Substitutions in a minibinder against the UPF0223 protein OEV98_01570

A threonine near the start of a target helix is the landmark of this site, with three acidic residues of the starting binder gathered around it. The target is the UPF0223 protein OEV98_01570 from Bacillales, and the binder is a helical miniprotein of 67 residues.

Target sequence: MEYSYPISFDWSTDEIINVVQFFEAIEKVYGNGITKKELMEKYRLFKQVVPSIGEEKSIFREFEQVSGYASYKAVKMMKETDDDQAKIKLS

Starting binder: SREAARRQYEKLREFLEGVIARGRYRAIEQLVLLEDEEDLELFSRAVEESGDERALRAFRRARRARQ

Here is the predicted structure of the unmutated complex.
């Protein structure tokens, strides 16, 4: 139930915060949901820290291993949703 | 600068509030172990002002380990 977020020792304080807040948004997707607008903003900030697609896949795998949450599915649903106010929710 | 420090304090406060609200107290330890030295004192103040006993214990444990 308690788990650690996947964090790199190379990141600054601000970068750590951005990545953790993205994974908190993913947790909300698997909880009560979050709007596309909110999830997209967190994803944008995450991509500033993790611009590489390969690194993104690696950290998503790592987070899924500790949390059980599939970040890839959440991001895919977000991108396939047209309405910024629509709730992104998975179970 | 003082303006930059105030903005950084607000970021740390928002991070802390989010972590407490979701019960993710290990994230406090992770940040304390890895955050920049200049942010450590700002985060200490945010943790103290939160009044959250679990957050304070997590901060203190990680600060000791960092030293």
């Amino acid at each position: 139930m308690e788990y650690s977020y996947p964090i790199s020792f190379d990141w600054s304080t601000d970068e750590i915060i951005n990545v953790v807040q993205f994974f908190e948004a993913i947790e909300k997707v698997y909880g009560n949901g979050i709007t596309k607008k909110e999830l997209m903003e967190k994803y944008r900030l995450f991509k500033q820290v993790v611009p590489s697609i390969g690194e993104e896949k690696s950290i998503f795998r790592e987070f899924e291993q500790v949390s059980g949450y599939a970040s890839y599915k959440a991001v895919k649903m977000m991108k396939e949703t047209d309405d910024d106010q629509a709730k992104i929710k998975l179970s | 600068s003082r303006e930059a420090a105030r903005r950084q304090y607000e970021k740390l406060r928002e991070f802390l509030e989010g972590v407490i609200a979701r019960g993710r107290y290990r994230a406090i330890e992770q940040l304390v172990l890895l955050e920049d030295e200049e942010d450590l004192e700002l985060f200490s103040r945010a943790v103290e002002e939160s009044g959250d006993e679990r957050a304070l214990r997590a901060f203190r444990r990680a600060r000791r380990a960092r030293q």

That threonine is Thr13. Before it runs a target loop carrying Tyr5, Ile7 and Phe9. After it, the helix presents nonpolar Ile16, Ile17 and Val20 alongside acidic Asp14, Glu24 and Glu27. All structures and effects described here come from computation, not from experiment. Each step makes one substitution in the best design so far and is judged against that design.

Step 1. Binder Ser44, in the third helix, has no lasting contact with the target. Does changing serine 44 to arginine raise predicted binding? Result: It doesn't; it lowers it sharply. Arginine finds no steady partner on the target either, so the contacts do not explain the loss. The serine stays.

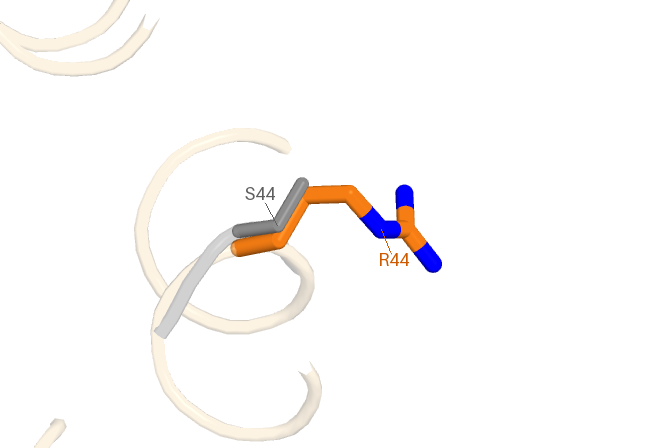
Serine 44 to arginine, with the old side chain gray and the new one orange; target residues, blue in close-ups, are too distant to be drawn here. Dashes in these pictures mark polar contacts in a single prediction; only those that persist from model to model count as bonds in the text.

Step 2. Phe15, in the binder's first helix, rests against target Ile17 and Val20. Is the effect of phenylalanine 15 to tyrosine on predicted affinity positive, negative or null? Result: Strongly negative. The variant cannot be placed reliably on the target. The only addition is a hydroxyl, which may be costly to bury against a nonpolar patch, and phenylalanine is kept.

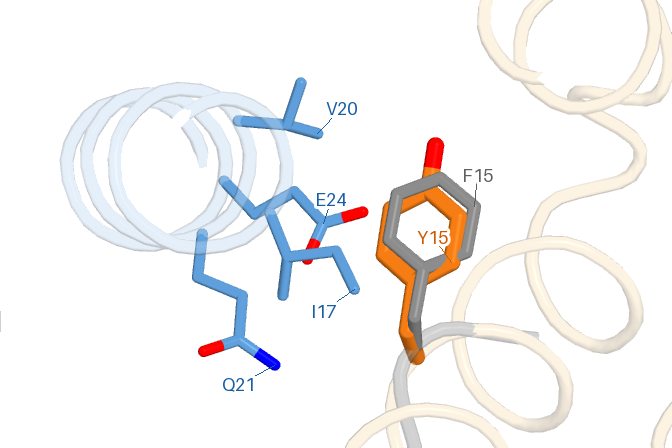
Phenylalanine 15 to tyrosine, with target Ile17, Val20, Gln21 and Glu24.

Step 3. Leu31, in the binder's second helix, lies against target Ile16. Is the leucine 31 to asparagine variant worth synthesizing if we want tighter binding? Result: No, it is predicted to bind far worse. No trustworthy arrangement of the complex emerges. A shorter, polar amide probably cannot replace leucine's hydrophobic contact, so the starting design stands.

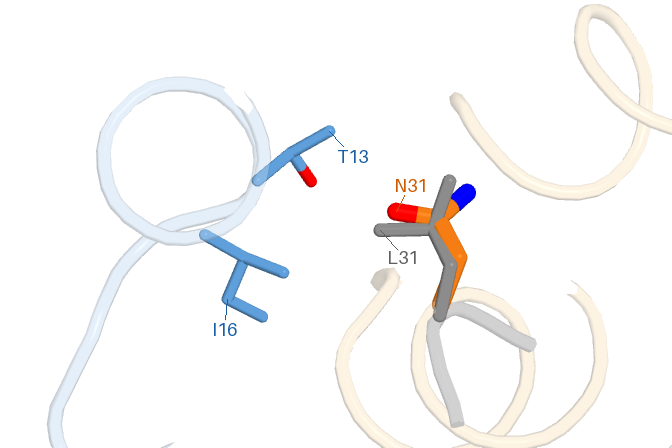
Leucine 31 to asparagine, with the variant laid onto the earlier design's pose beside target Thr13 and Ile16.

Step 4. On the same binder helix, Gln30 touches target Ser4 and Ile7 and hydrogen-bonds to the backbone of Tyr5. Would glutamine 30 to methionine tighten or loosen the modelled grip? Result: Loosen it, by a wide margin, and the binder's position becomes uncertain. Methionine has a similar reach but no amide, which suggests that the bond to the target backbone helps hold this loop. Glutamine remains.

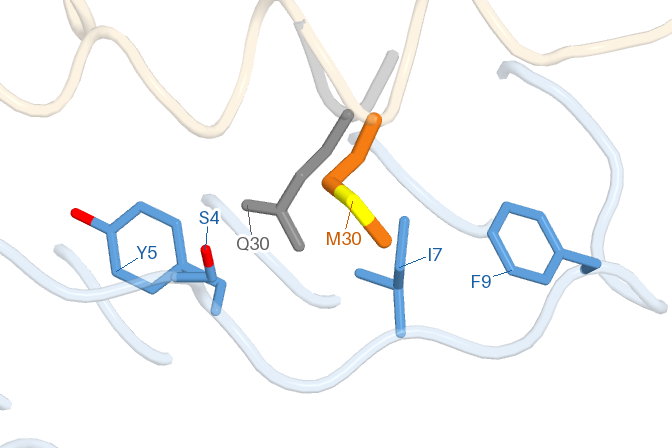
Glutamine 30 to methionine, with target Ser4, Tyr5, Ile7 and Phe9.

Step 5. Leu34, at the end of the binder's second helix, nestles among target Ile7, Phe9 and Ile16. If leucine 34 to isoleucine were the only difference, would predicted binding remain the same? Result: No, it would fall steeply. Isoleucine meets target Thr13 in place of those nonpolar partners, and binder Glu35 loses its contact with Thr13. Branching closer to the backbone seems to give the wrong shape for this patch, so we keep leucine.

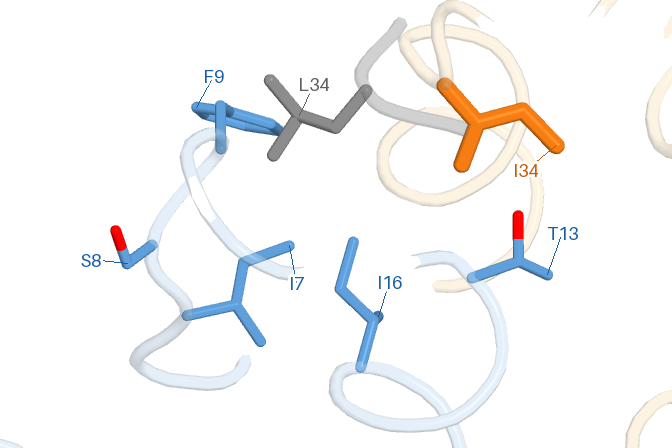
Leucine 34 to isoleucine, with target Ile7, Ser8, Phe9, Thr13 and Ile16.

Step 6. Glu35, in the binder loop that follows, leans on target Thr13. Does changing glutamate 35 to methionine raise predicted binding? Result: It does. Methionine only grazes Thr13, while elsewhere binder Lys11 gains a contact with target Ile17. Removing a charge from an acidic stretch may help, but the local contacts offer no clear explanation. The Met35 variant becomes the best design so far.

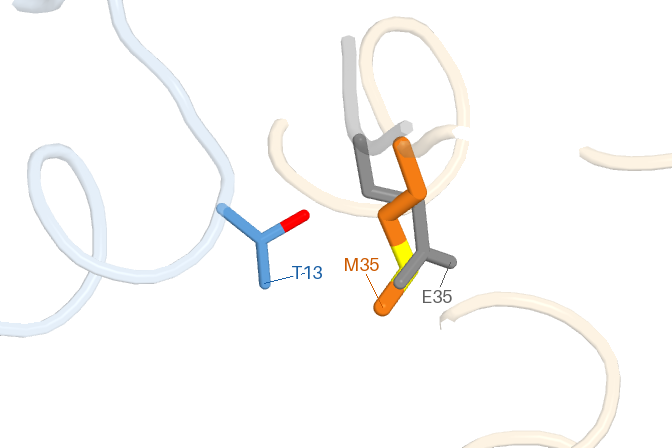
Glutamate 35 to methionine, with target Thr13.

Step 7. Lys11, in the binder's first helix, forms a salt bridge with target Asp14 and touches Ile17. Is the computed effect of lysine 11 to arginine positive, negative or null? Result: About null. Arginine keeps both interactions, presses against Asp14 and hydrogen-bonds to target Asn18, but binder Leu34 loses touch with target Ile7. Either long, positive side chain apparently serves here, and lysine stays.

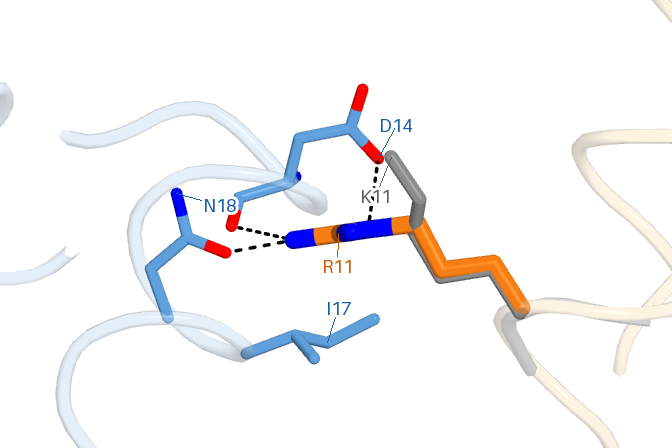
Lysine 11 to arginine, with target Asp14, Ile17 and Asn18.

Step 8. Gly23, in the loop between the binder's first two helices, just brushes target Glu2. Is glycine 23 to tyrosine worth making for tighter binding? Result: No, we expect much weaker binding. Tyrosine finds no steady partner, and binder Arg22, Arg26 and Leu31 lose their packing against target Glu27, Glu2 and Thr13, respectively. The turn may need a backbone shape that glycine adopts most easily, and glycine is retained.

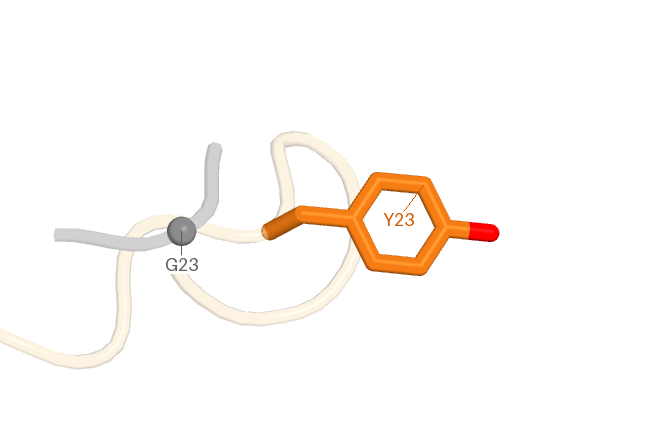
Glycine 23 to tyrosine, with no target residue near enough to be drawn.

Step 9. Gln8, in the binder's first helix, hydrogen-bonds to target Asp14. Would glutamine 8 to methionine tighten or loosen the predicted grip? Result: Tighten it. Methionine gives up that bond and lies against target Thr13 and Asp14. Along the helix, binder Lys11 gains a hydrogen bond to target Asn18, binder Leu12 reaches target Ile17, and binder Glu14 forms a salt bridge with target Lys42. The helix seems to seat better, outweighing a lost hydrogen bond between binder Arg26 and target Ser4. The best design so far now carries Met8 and Met35.

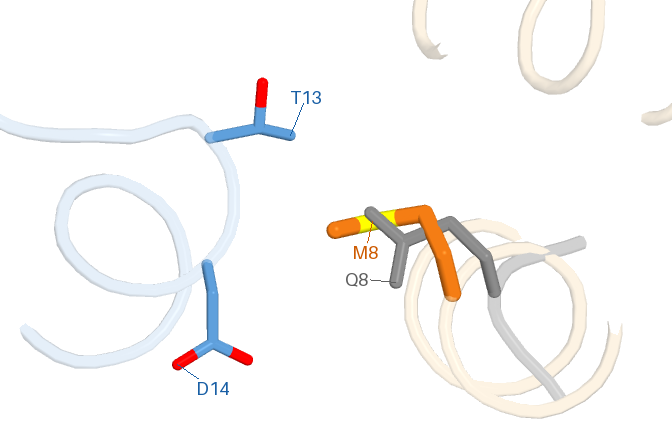
Glutamine 8 to methionine, with target Thr13 and Asp14.

Step 10. Farther along that binder helix, Val19 scarcely reaches target Glu24. With valine 19 to leucine as the only difference, would modelled binding remain the same? Result: No, it would decrease. Leucine makes no firmer contact with Glu24. Binder Phe15 gains contact with target Gln21 and binder Arg26 regains its bond to target Ser4, but binder Met8 and Lys11 stop packing against target Asp14, and binder Leu12 leaves target Ile17. The extra bulk may shift the helix, so valine stays.

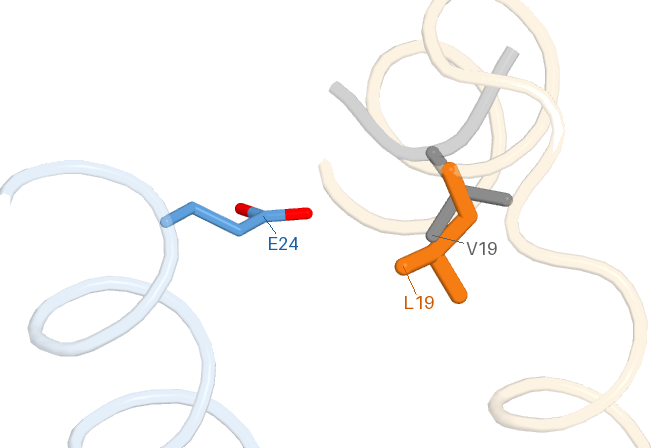
Valine 19 to leucine, with target Glu24.

Step 11. In the best design so far, binder loop residue Asp36 makes only glancing contact with target Thr13. Does changing aspartate 36 to proline raise predicted binding? Result: It doesn't; binding is essentially flat. Proline skims Thr13 in the same way, and binder Met8 loses contact with target Asp14. The aspartate side chain seems to contribute little here, but with nothing gained the substitution is set aside.

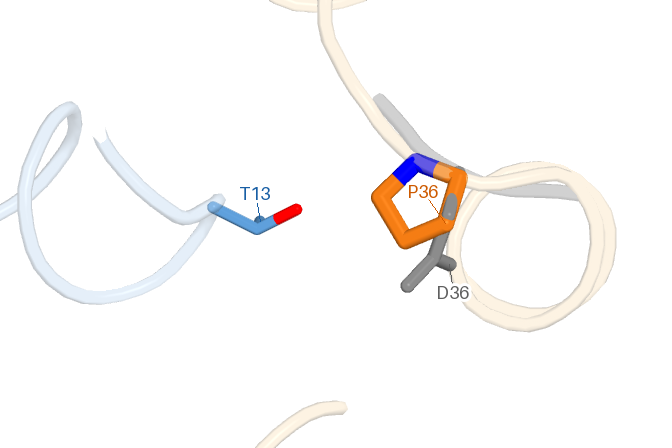
Aspartate 36 to proline, with target Thr13.

Step 12. Arg57, in the binder's fourth helix, has no regular partner on the target. Is the effect of arginine 57 to glutamate on computed affinity positive, negative or null? Result: Null, or nearly so. Glutamate also stays out of the interface, which is probably why reversing the charge matters so little. The best design so far is unchanged.

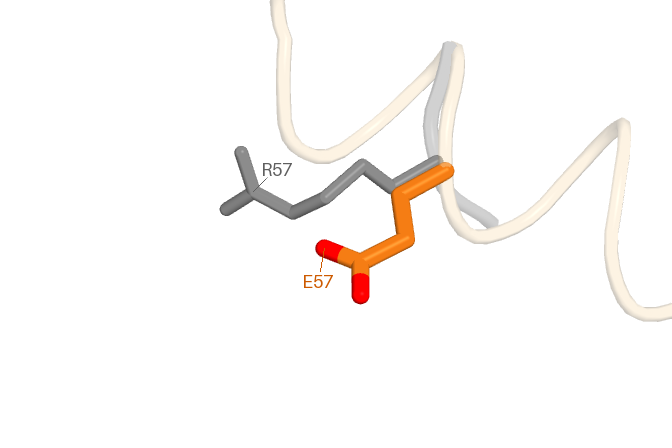
Arginine 57 to glutamate, with no target residue close enough to appear.

Step 13. Asp39, in the binder's third helix, sits against target Thr13 and hydrogen-bonds to it. Would aspartate 39 to histidine be worth synthesizing for a tighter binder? Result: No, its predicted binding is far worse. The binder docks differently, with histidine against target Phe9. The small carboxylate probably helps position the binder at Thr13 in a way the bulkier ring cannot, and aspartate is kept.

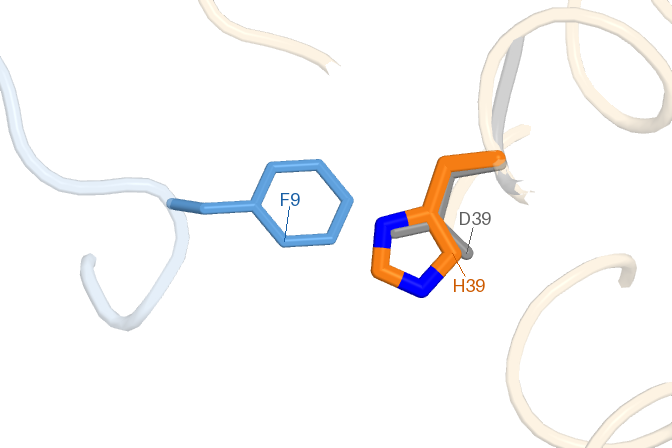
Aspartate 39 to histidine, with the old binder laid onto the new pose beside target Phe9.

Step 14. Binder Lys11 now lies against target Asp14 and Ile17, with a salt bridge to Asp14 and a hydrogen bond to Asn18. Would lysine 11 to tyrosine tighten or loosen the modelled grip? Result: Loosen it greatly. Tyrosine preserves the packing and the hydrogen bond, but not the salt bridge. Binder Met8, Leu12 and Glu14 also part from target Asp14, Ile17 and Lys42, respectively. Since arginine is tolerated, positive charge is the likely requirement, and lysine remains.

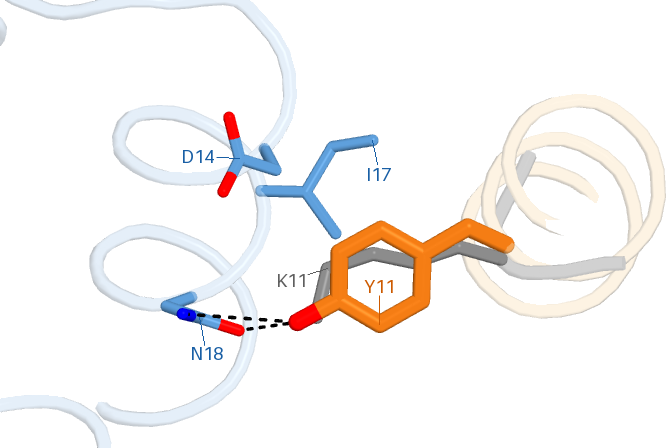
Lysine 11 to tyrosine, with target Asp14, Ile17 and Asn18.

Step 15. Arg7 belongs to the binder's first helix but does not steadily engage the target. If arginine 7 to glutamate were the only difference, would predicted binding remain the same? Result: Yes, roughly. Glutamate does not engage the target either, so charge seems unimportant at this position, even next to an interface residue. The substitution is not carried forward.

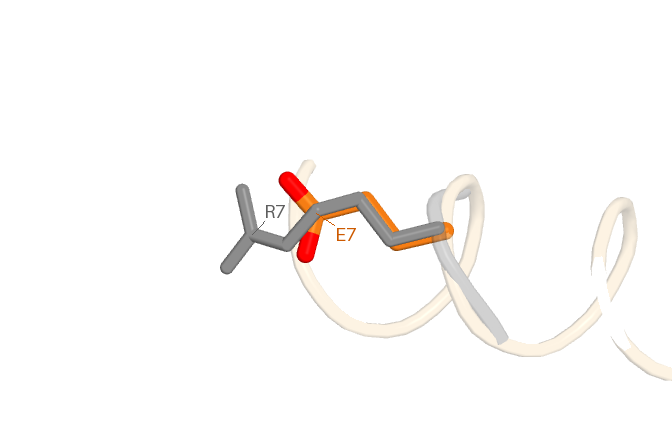
Arginine 7 to glutamate, with no target residue near enough to be shown.

Step 16. Binder Leu31 now fits against target Thr13, Ile16 and Ile17. Does changing leucine 31 to tyrosine raise computed binding? Result: It doesn't; it lowers it severely. The binder takes a different position, with tyrosine against target Phe9 and Ile16. The large ring with its polar tip probably cannot fit the space that leucine fills, so leucine stays.

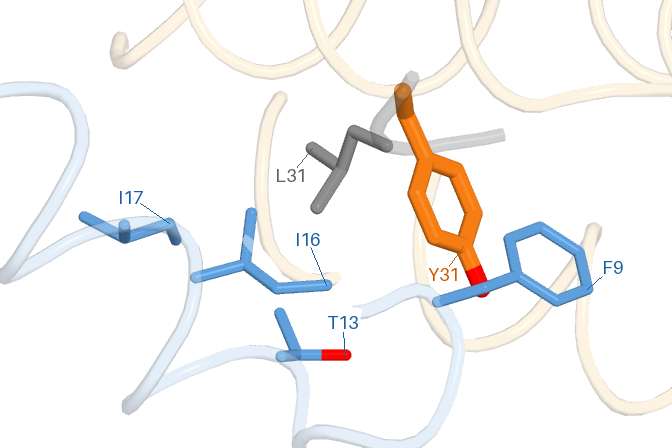
Leucine 31 to tyrosine, with target Phe9, Thr13, Ile16 and Ile17.

Step 17. Take binder Leu31 again, against target Thr13, Ile16 and Ile17. Is the predicted effect of leucine 31 to lysine positive, negative or null? Result: Heavily negative. The binder again docks differently, and lysine touches target Phe9 and hydrogen-bonds to its backbone. A charge is probably costly to bury beside the isoleucines. Together with asparagine and tyrosine, this suggests a need for a nonpolar side chain of moderate size, and we keep leucine.

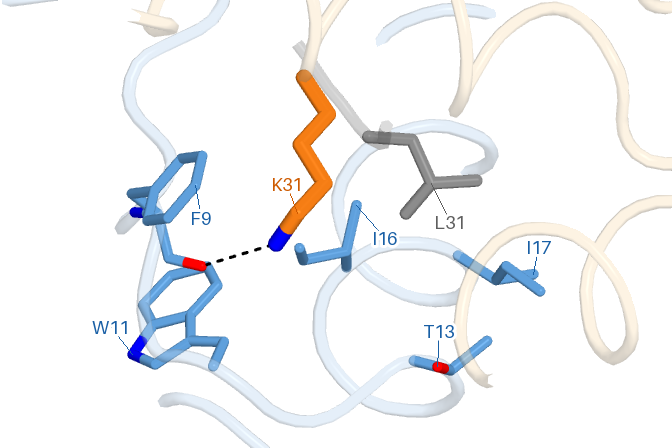
Leucine 31 to lysine, with target Phe9, Trp11, Thr13, Ile16 and Ile17.

Step 18. Ala27, in the binder's second helix, rests on target Tyr5. Is alanine 27 to leucine worth synthesizing for tighter binding? Result: No, it is expected to bind far worse. Leucine keeps Tyr5 and reaches target Val20, but binder Glu14 loses its salt bridge to target Lys42, and binder Arg26 and Leu31 lose their packing against target Ser4 and Ile17, respectively. The larger side chain may wedge the surfaces apart, and alanine is retained.

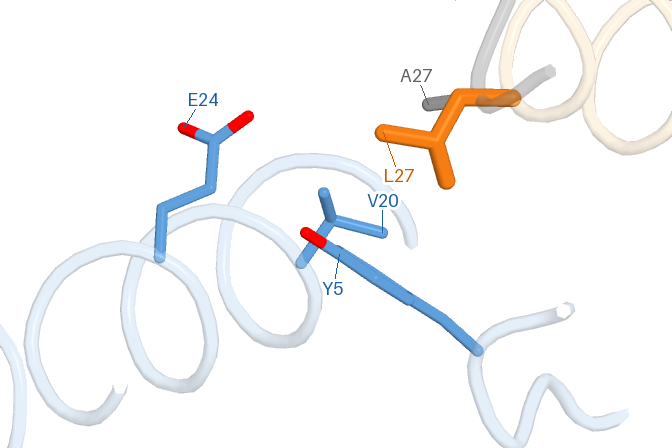
Alanine 27 to leucine, with target Tyr5, Val20 and Glu24.

The best design overall combines glutamate 35 to methionine with glutamine 8 to methionine. It is predicted to bind far better than the starting design, and its interface is modelled with confidence.

Final binder: SREAARRMYEKLREFLEGVIARGRYRAIEQLVLLMDEEDLELFSRAVEESGDERALRAFRRARRARQ

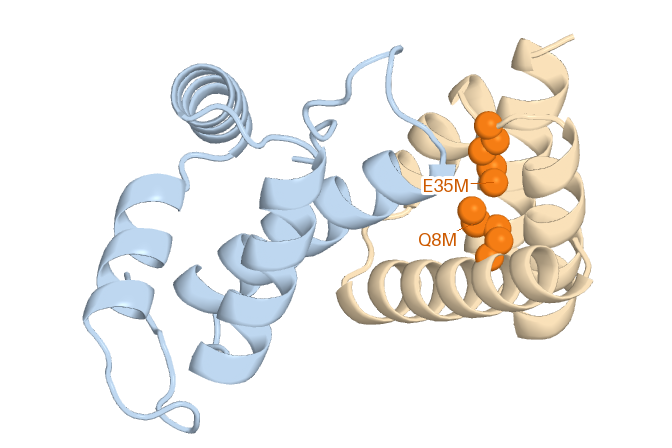
The whole final complex, with the target pale blue, the binder pale orange, and the substituted binder side chains Met8 and Met35 as orange spheres.

What, then, does this target want from a binder? At the centre, the predictions favor closely fitted nonpolar side chains: binder Phe15 on target Ile17 and Val20, binder Leu31 on target Thr13, Ile16 and Ile17, binder Leu34 among target Ile7, Phe9 and Ile16, and a small binder Ala27 against target Tyr5.

Around that centre, they favor specific polar partners: an amide at binder position 30 for the backbone of target Tyr5, aspartate at 39 for target Thr13, and lysine or arginine at 11 for target Asp14. Binder Arg22 and Arg24 also pair with target Glu27, and binder Glu14 with target Lys42, although no step tests those positions directly. At the edge near target Thr13, methionine is favored at binder positions 8 and 35, with a clearer structural reason at 8.

The predictions argue against polar or larger side chains in the binder's nonpolar centre, isoleucine at 34, added bulk at 19 or 27, tyrosine in place of Gly23, and giving up the polar partners at 11, 30 and 39. Binder positions away from the interface offer no predicted gain in these steps and are not always safe to change: charge reversals at 7 and 57 do little, but arginine at 44 is strongly disfavored.